Interviewer: How does an antibody grip a surface that mixes charged side chains with aromatic patches? The target is a DUF2087 domain-containing protein, and the binder is an Fv.

Target sequence: MEDNKMTESEMKFRDATIRNFFDKEGRLKSIPGQKKKKLVLLEHLISKLNAENQYTEKEINAFIKQYHDDFCTIRREFIVQGFMDREDNMYRINGREMWTKWEELK

Starting design: VH: QVQLLESGGKLVKPGGSLRLSCAASGFRFAIHEMIWIRQAPGKGLEWISYIDSIGKSTIYADSLMGRFTISRDNAKNSLYLQMNSLRTEDTAVYYCARGGNDFYDGGGGEDALDHWGQGTLVTVSS VL: DIVMTQSPLSLPVTPGEPASISCRSSQSLYNYYYGNVLEWYLQKPGQSPQLLIYLVSNRASGVPDRFSGSGSGTDFTLKISRVEAEDAGVYYCMQNLNRRYTFGGGTKVEIK

Structure prediction before any mutation:
């Protein structure tokens, strides 16, 4: 397996990014323009889902809408960045080996 | 300001059914995972069930043998526990607790049980 | 299920003395995203449990700095540097890996 432990420096960057982009009520203020920070936020949202479940599009939309109104953009990013796979209108969370990993960006 | 208020605990006969409720206020209920925990008189804490923020994923302690069902209604800020085929060993105070911390909502850690209700007593006795 | 084993089961303490409570898990509590998912709770007499420590070593809001947590993997410790009368109650460790929560059996701290 390729699940390396996250370093203290990486945890600090992740936590600071989440703090900067989520408000005190847990809403995402804006989708980051910088790819590294965007991936941090996408991974954070994925962490709140169950990797053993499959979700309908309606369920994923409802989940994302609790955090941000532009659920279509975020849902598409889940697919593009490898966090999720879609087949027959069902979404499932991919193993971490498939994810675009923010830790591997410069 | 965060409040969780359990209700519905009462005396029931073995084999009976009972539905517990947990009313949430003072926070965004819909983004929190929710948990039921019980404590038999004079005993330790026992986890019962988990439900994710959207009500899709539910997990139960194996000891329940499929007799309990957790559910939630995010429009009503309410969590439920349906208990069927009750036994005397189900006698306990039942707590609801919230999990899933979105960073600044009260200082608990992520997925920690940072707020608990006062509990509701279920007594199963003939 | 992950079994959480606490020791001691009962801990009488003189006010002002340190106290230490051990918690051992039957398997590693490491989660890639969160780290070691181990929490400590205190249930004071007649009250609901309250969160003391999350993710091994982080104090919850309002928890005095005389409480500290440490450990990794399968072995974890809660320390109270100078026990006060208000610290009496039952302490529980809990793991929350894979959202199947399990509690330790509890440690009753009594003030002598």
């Amino acid at each position: 397996m390729e699940d390396n432990k996250m370093t203290e420096s990486e945890m600090k960057f992740r936590d600071a990014t989440i703090r900067n982009f989520f408000d005190k009520e847990g809403r995402l203020k804006s989708i980051p323009g910088q790819k590294k920070k965007k991936l941090v936020l996408l991974e954070h949202l994925i962490s709140k889902l169950n990797a053993e479940n499959q979700y309908t599009e309606k369920e994923i939309n409802a989940f994302i809408k609790q955090y941000h109104d532009d659920f279509c953009t975020i849902r598409r990013e889940f697919i593009v960045q490898g966090f999720m796979d879609r087949e027959d209108n069902m979404y499932r969370i991919n193993g971490r080996e498939m994810w675009t990993k923010w830790e591997e960006l410069k | 300001q965060v409040q969780l208020l359990e209700s519905g605990g009462k005396l029931v006969k073995p084999g009976g059914s009972l539905r517990l409720s947990c009313a949430a206020s003072g926070f965004r209920f819909a983004i929190h995972e929710m948990i039921w925990i019980r404590q038999a008189p004079g005993k330790g804490l026992e986890w019962i069930s988990y439900i994710d923020s959207i009500g899709k994923s539910t997990i139960y302690a194996d000891s329940l043998m499929g007799r309990f069902t957790i559910s939630r209604d995010n429009a009503k800020n309410s969590l439920y526990l349906q208990m069927n085929s009750l036994r005397t060993e189900d006698t306990a105070v039942y707590y609801c607790a919230r999990g899933g911390n979105d960073f600044y909502d009260g200082g608990g850690g992520e997925d920690a049980l940072d707020h608990w209700g006062q509990g509701t007593l279920v007594t199963v006795s003939s | 299920d992950i079994v959480m084993t606490q020791s001691p089961l009962s801990l009488p303490v003189t006010p002002g003395e340190p106290a230490s409570i051990s918690c051992r898990s039957s398997q590693s509590l490491y989660n890639y995203y969160y780290g070691n998912v181990l929490e400590w709770y205190l249930q004071k007499p007649g009250q609901s449990p309250q969160l003391l420590i999350y993710l091994v070593s982080n104090r919850a809001s309002g928890v005095p700095d005389r409480f500290s947590g440490s450990g990794s993997g399968t072995d974890f410790t809660l320390k109270i540097s100078r026990v006060e009368a208000e610290d009496a109650g039952v302490y529980y460790c809990m793991q929350n890996l894979n959202r199947r929560y399990t509690f330790g059996g509890g440690t009753k701290v009594e003030i002598k």

Designer: It has to offer polar partners in some places and hydrophobic cover in others, here across helices and neighbouring loops. All structures and binding effects are computed, with no experimental measurements behind them. H: and L: mark the binder's heavy and light chains, each numbered sequentially; unprefixed residues are the target's.

Interviewer: The first step is H:R28L, in CDR-H1. What does the arginine touch?

Designer: It hydrogen-bonds to the backbones of Glu25 and Gln66 and lies against Glu25 and the like-charged Arg27. The mutation is a large predicted loss, with no reliable placement of the antibody. Leucine's side chain cannot donate those bonds, which may explain it.

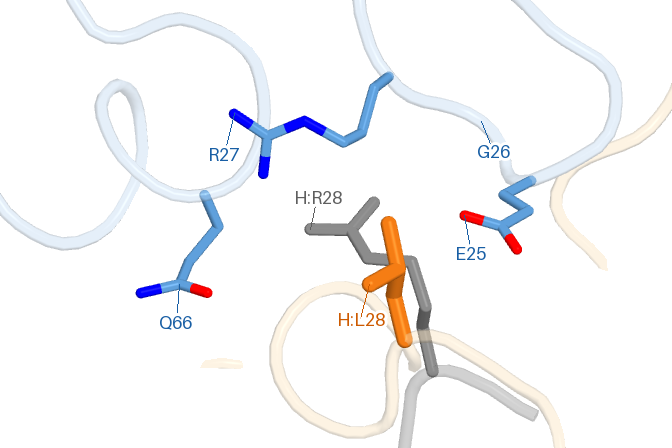
H:R28L near Glu25, Arg27 and Gln66, with the old side chain gray, the new one orange and target residues blue. In every panel, a dashed line is a polar contact in that particular model; the text counts only contacts that most of the models share.

Interviewer: What about L:Y30D, in CDR-L1?

Designer: The tyrosine rests against Lys5 and bonds to the Met6 backbone. The variant ranks worse. Aspartate touches Met1 instead, and L:Tyr33 loses its packing against His44. The ring's reach probably matters more than a charge complementary to Lys5.

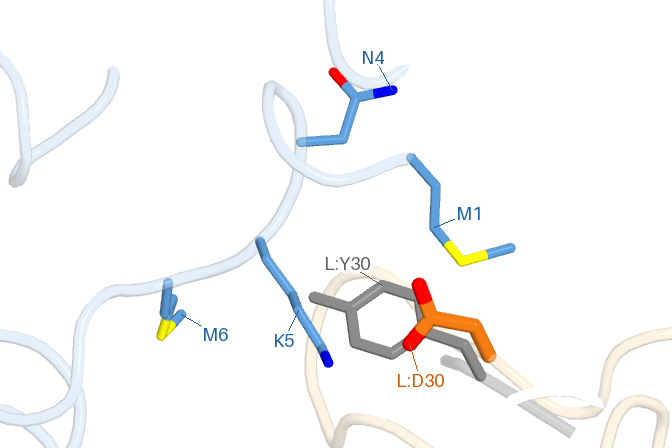
L:Y30D near Met1, Lys5 and Met6.

Interviewer: And H:I54T, in CDR-H2?

Designer: Isoleucine sits against Tyr55 and Phe63. Threonine is expected to make a much weaker binder, and the complex cannot be modelled with confidence. A smaller, polar side chain presumably covers that aromatic patch poorly.

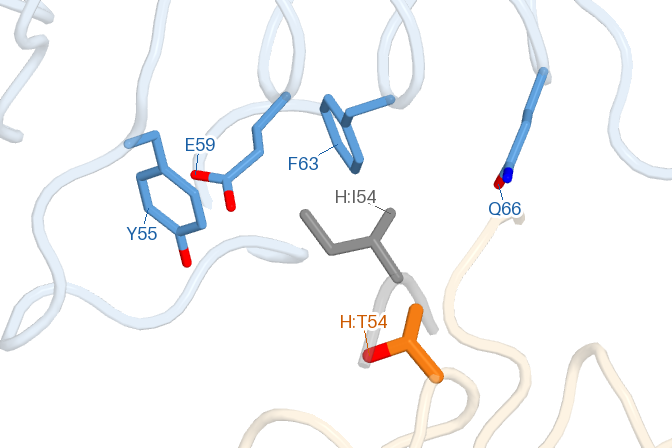
H:I54T near Tyr55 and Phe63.

Interviewer: Next comes L:Y33L.

Designer: This tyrosine contacts Arg14, Glu43, His44 and Ser47, bonding to His44 and, through its backbone, to Arg14. Leucine ranks far worse, leaving the binding arrangement uncertain. The site likely needs both the broad ring and its hydroxyl.

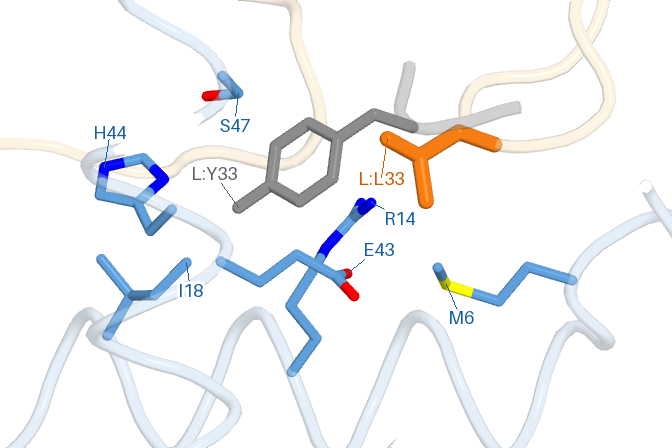
L:Y33L, laid onto the earlier design's pose, near Arg14, Glu43, His44 and Ser47.

Interviewer: What happens with H:E33H?

Designer: The CDR-H1 glutamate only grazes Lys48. The ranking is essentially unchanged. Histidine finds no lasting contact, though H:Phe103 gains one with His44. The glutamate apparently contributes little directly.

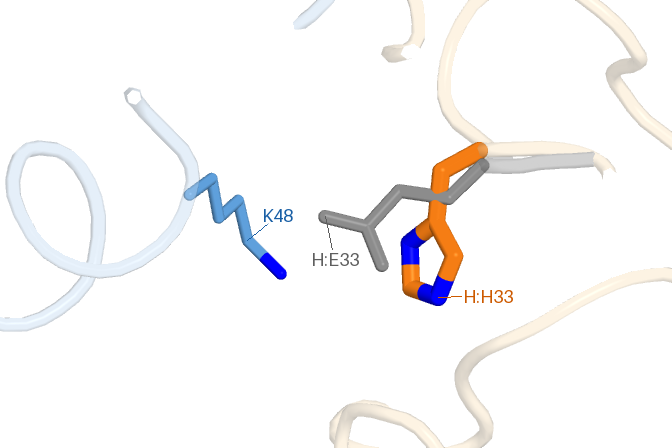
H:E33H near Lys48.

Interviewer: And H:Y104N, in CDR-H3?

Designer: The tyrosine leans on Lys24. Neither gain nor loss is predicted. Asparagine keeps that contact, so the ring seems dispensable.

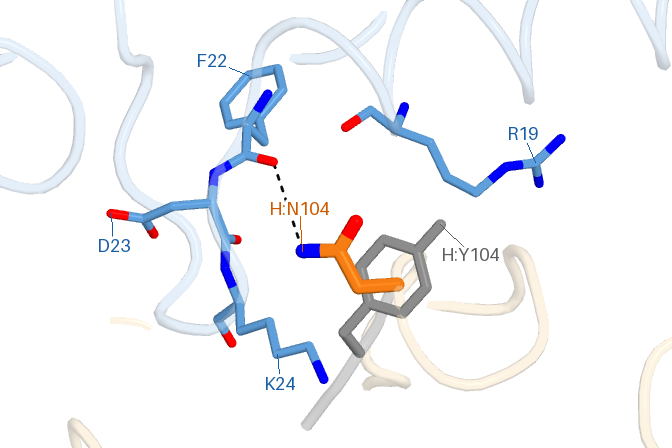
H:Y104N near Phe22, Asp23 and Lys24.

Interviewer: How about L:Y34H?

Designer: This tyrosine just brushes Arg14 and Ser47. The variant ranks about level. Histidine has no persistent partner, but there was probably little to lose. The starting sequence remains the working design.

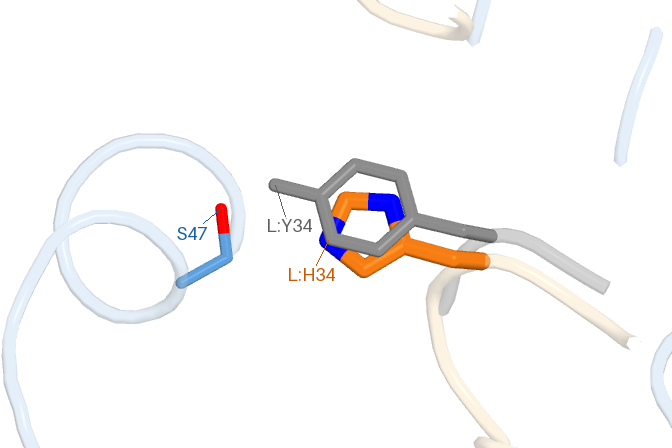
L:Y34H near Ser47.

Interviewer: What does H:R28H do?

Designer: It replaces the arginine that bonds to Glu25 and Gln66, and the result is a predicted loss. Histidine touches only Arg27, while H:Ala30 gains a backbone bond to Gln66. Together with leucine, this suggests the position needs a long hydrogen-bond donor.

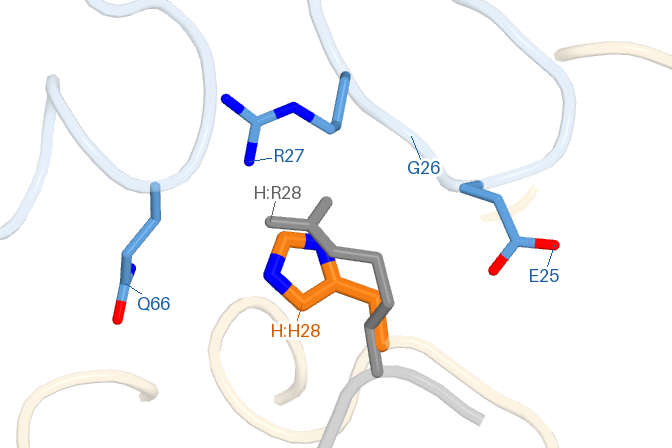
H:R28H near Glu25, Arg27 and Gln66.

Interviewer: And H:K56H, in CDR-H2?

Designer: Lysine lies along Tyr55 and Glu59, forms a salt bridge with Glu59 and bonds to the Gln54 backbone. This variant is expected to be a weaker binder. Histidine keeps those partners and adds Asn53, but the salt bridge becomes a hydrogen bond, and L:Tyr30 loses its bond to Met6. The ring may simply fit less well.

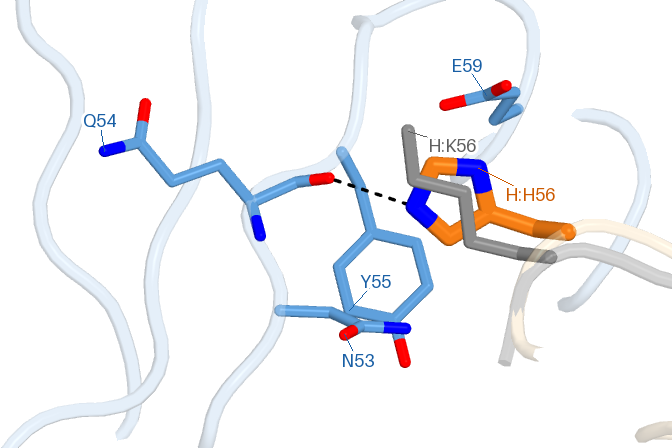
H:K56H near Asn53, Gln54, Tyr55 and Glu59.

Interviewer: What about H:Y104D together with L:Y32E?

Designer: The heavy-chain tyrosine touches Lys24, and the light-chain one Arg96. The pair is a large predicted loss, with no trustworthy model of the complex. Placing acids near basic residues is evidently no guarantee, though neither mutation can be blamed individually.

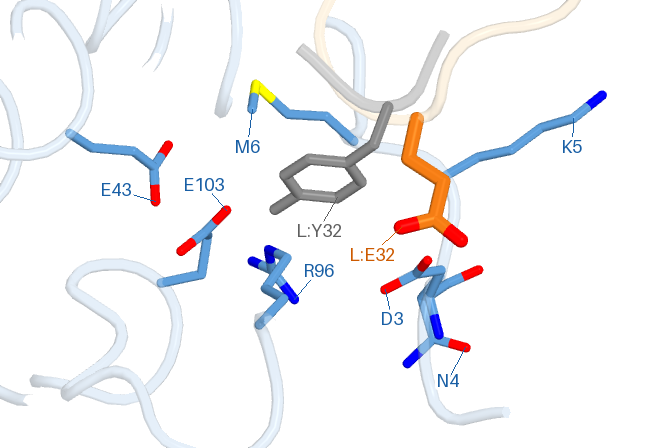
L:Y32E, laid onto the earlier design's pose, near Asp3, Glu43 and Arg96.

Interviewer: Then H:H32N with H:K56V?

Designer: The histidine has no regular target contact; the lysine has its Glu59 salt bridge, Gln54 bond and Tyr55 packing. The pair ranks better and becomes the working design. H:Asn32 stays unengaged, while valine nestles against Tyr55 and Glu59. H:Ser53 gains a bond to Gln66 and H:Ile54 reaches Glu59, although H:Ile31 leaves Tyr67. Compact packing may let the loop settle, but the two mutations' effects cannot be separated.

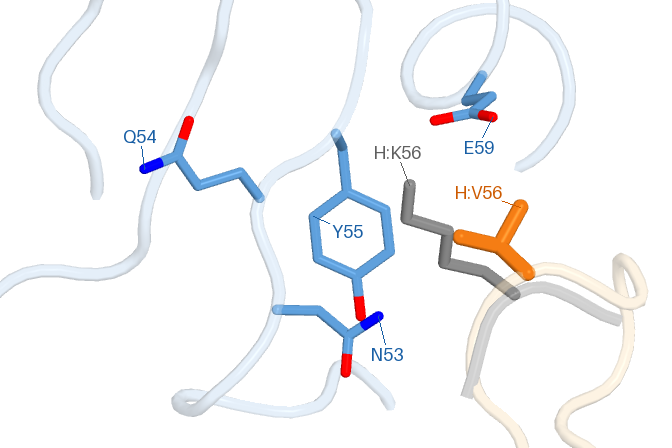
H:K56V near Gln54, Tyr55 and Glu59.

Interviewer: What follows from H:S53I?

Designer: The serine hydrogen-bonds to Gln66. With isoleucine, the design is expected to be a stronger binder, and the mutation is carried forward. The new side chain meets Phe63, Gln66 and Tyr67, and H:Ile54 adds Ala62. Covering this aromatic helix face probably outweighs the lost bond.

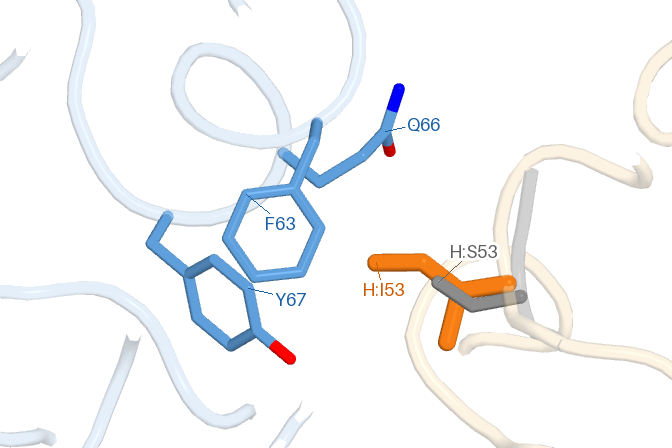
H:S53I near Phe63, Gln66 and Tyr67.

Interviewer: And H:V56N?

Designer: Valine sits against Tyr55 and Glu59. Asparagine ranks far worse. It still touches Tyr55 and bonds to Asn53 and Glu59, but H:Ile53 loses Gln66, H:Ile54 loses Ala62, and L:Arg99 loses its bond to the Leu49 backbone. Despite some contacts gained elsewhere, the polar bonds may pull the loop out of its better seating.

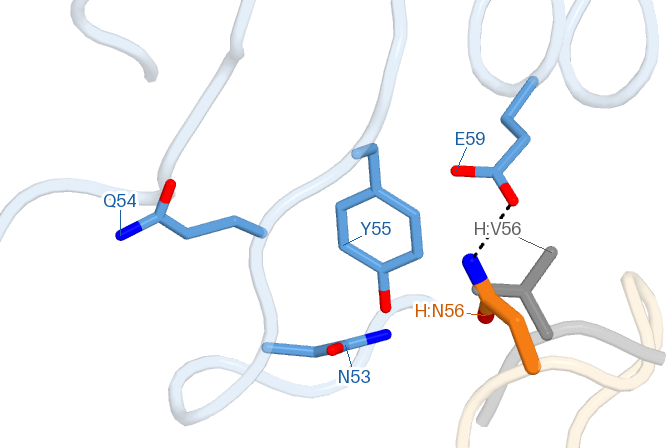
H:V56N near Asn53, Tyr55 and Glu59.

Interviewer: What about H:E33D?

Designer: The glutamate still makes only glancing contact with Lys48. Shortening it brings a predicted gain, and aspartate joins the working design. It has no stable target contact itself, but H:Asp102 now touches His44. Since histidine here made no difference, aspartate may have a particular indirect effect on CDR-H3; the contacts do not settle it.

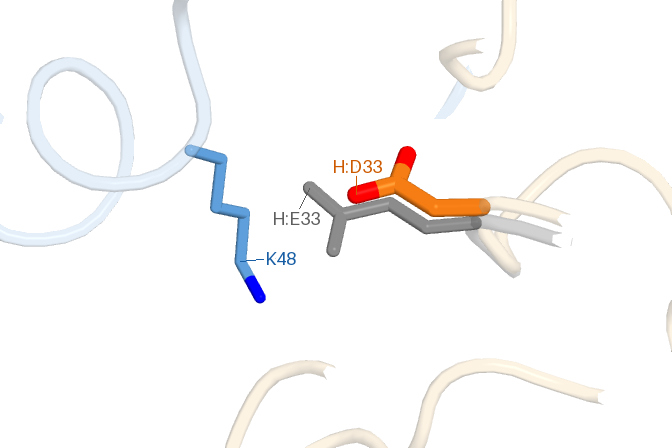
H:E33D near Lys48.

Interviewer: And L:Y101V, in CDR-L3?

Designer: The tyrosine makes no sustained contact with the target. The mutation is a predicted loss. Valine makes none either, and H:Glu110 gains packing against Lys48. The contacts do not explain the result; the ring may support the antibody's own loops.

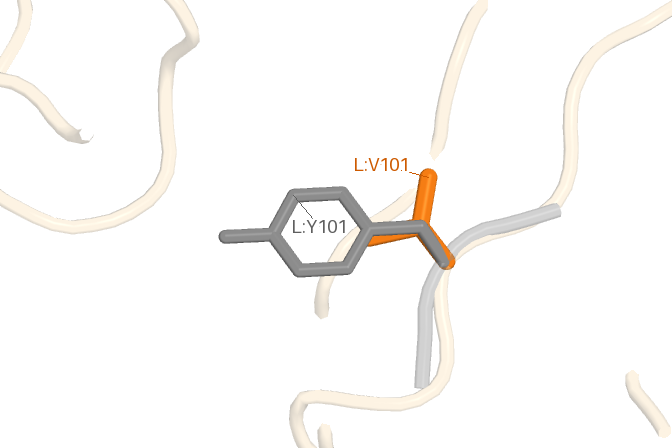
L:Y101V, with no target residue close enough to be drawn.

Interviewer: What does H:E110A do, in CDR-H3?

Designer: This glutamate forms a salt bridge with Lys48. The ranking hardly moves, so the working design stays. Alanine makes no lasting contact, and H:Phe103 leaves Lys48. However, H:Asp102 takes over the salt bridge and L:Tyr34 switches its hydrogen bond from Ser47 to Lys48, which plausibly compensates.

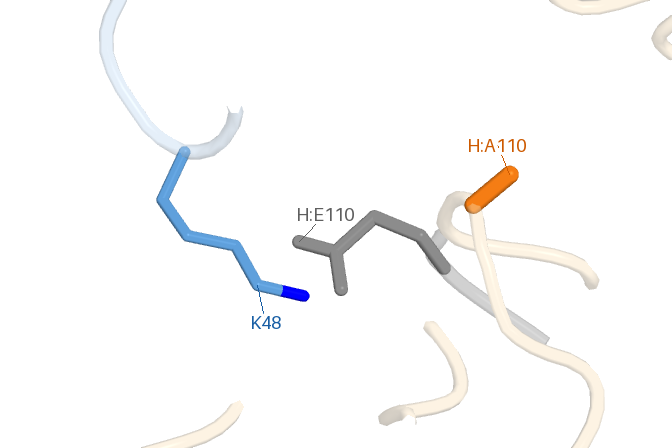
H:E110A near Lys48.

Interviewer: Which design is best overall?

Designer: The one carrying H:H32N, H:E33D, H:S53I and H:K56V. It ranks far better than the start, and its interface is predicted with confidence.

Final design: VH: QVQLLESGGKLVKPGGSLRLSCAASGFRFAINDMIWIRQAPGKGLEWISYIDIIGVSTIYADSLMGRFTISRDNAKNSLYLQMNSLRTEDTAVYYCARGGNDFYDGGGGEDALDHWGQGTLVTVSS VL: DIVMTQSPLSLPVTPGEPASISCRSSQSLYNYYYGNVLEWYLQKPGQSPQLLIYLVSNRASGVPDRFSGSGSGTDFTLKISRVEAEDAGVYYCMQNLNRRYTFGGGTKVEIK

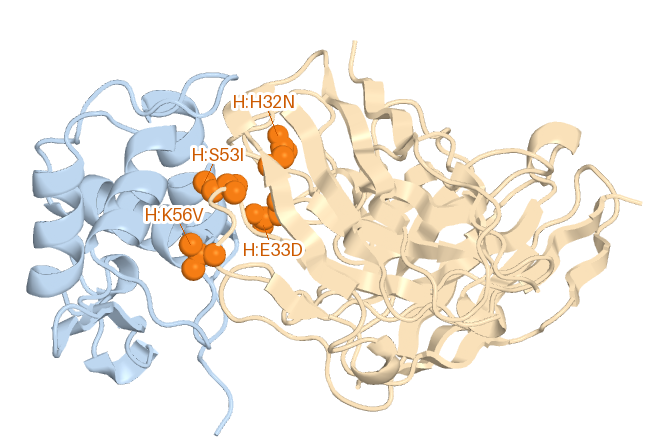
The final complex, with the target pale blue, the binder pale orange and side chains that differ from the start as orange spheres.

Interviewer: So what does this target want from a binder?

Designer: The predictions favor hydrophobic side chains in CDR-H2: H:Ile53 and H:Ile54 over the helix bearing Phe63, and H:Val56 beside Tyr55. They favor a long donor, H:Arg28, for the Glu25 and Gln66 backbones, and tyrosines at L:30 against Lys5 and L:33 among Arg14, Glu43, His44 and Ser47. In the final model, H:Phe103 also covers Ile18, Phe22 and Tyr67, and acidic CDR-H3 residues meet Lys24 and Lys48, though the H:Glu110 bridge looks replaceable. Away from direct contact, H:Asp33 and L:Tyr101 are preferred.

The predictions argue against leucine or histidine at H:28, threonine at H:54, asparagine or histidine at H:56, and trading the contacting CDR-L1 tyrosines for smaller residues. At this site, an added hydrogen bond or opposite charge often seems worth less than the packing it displaces.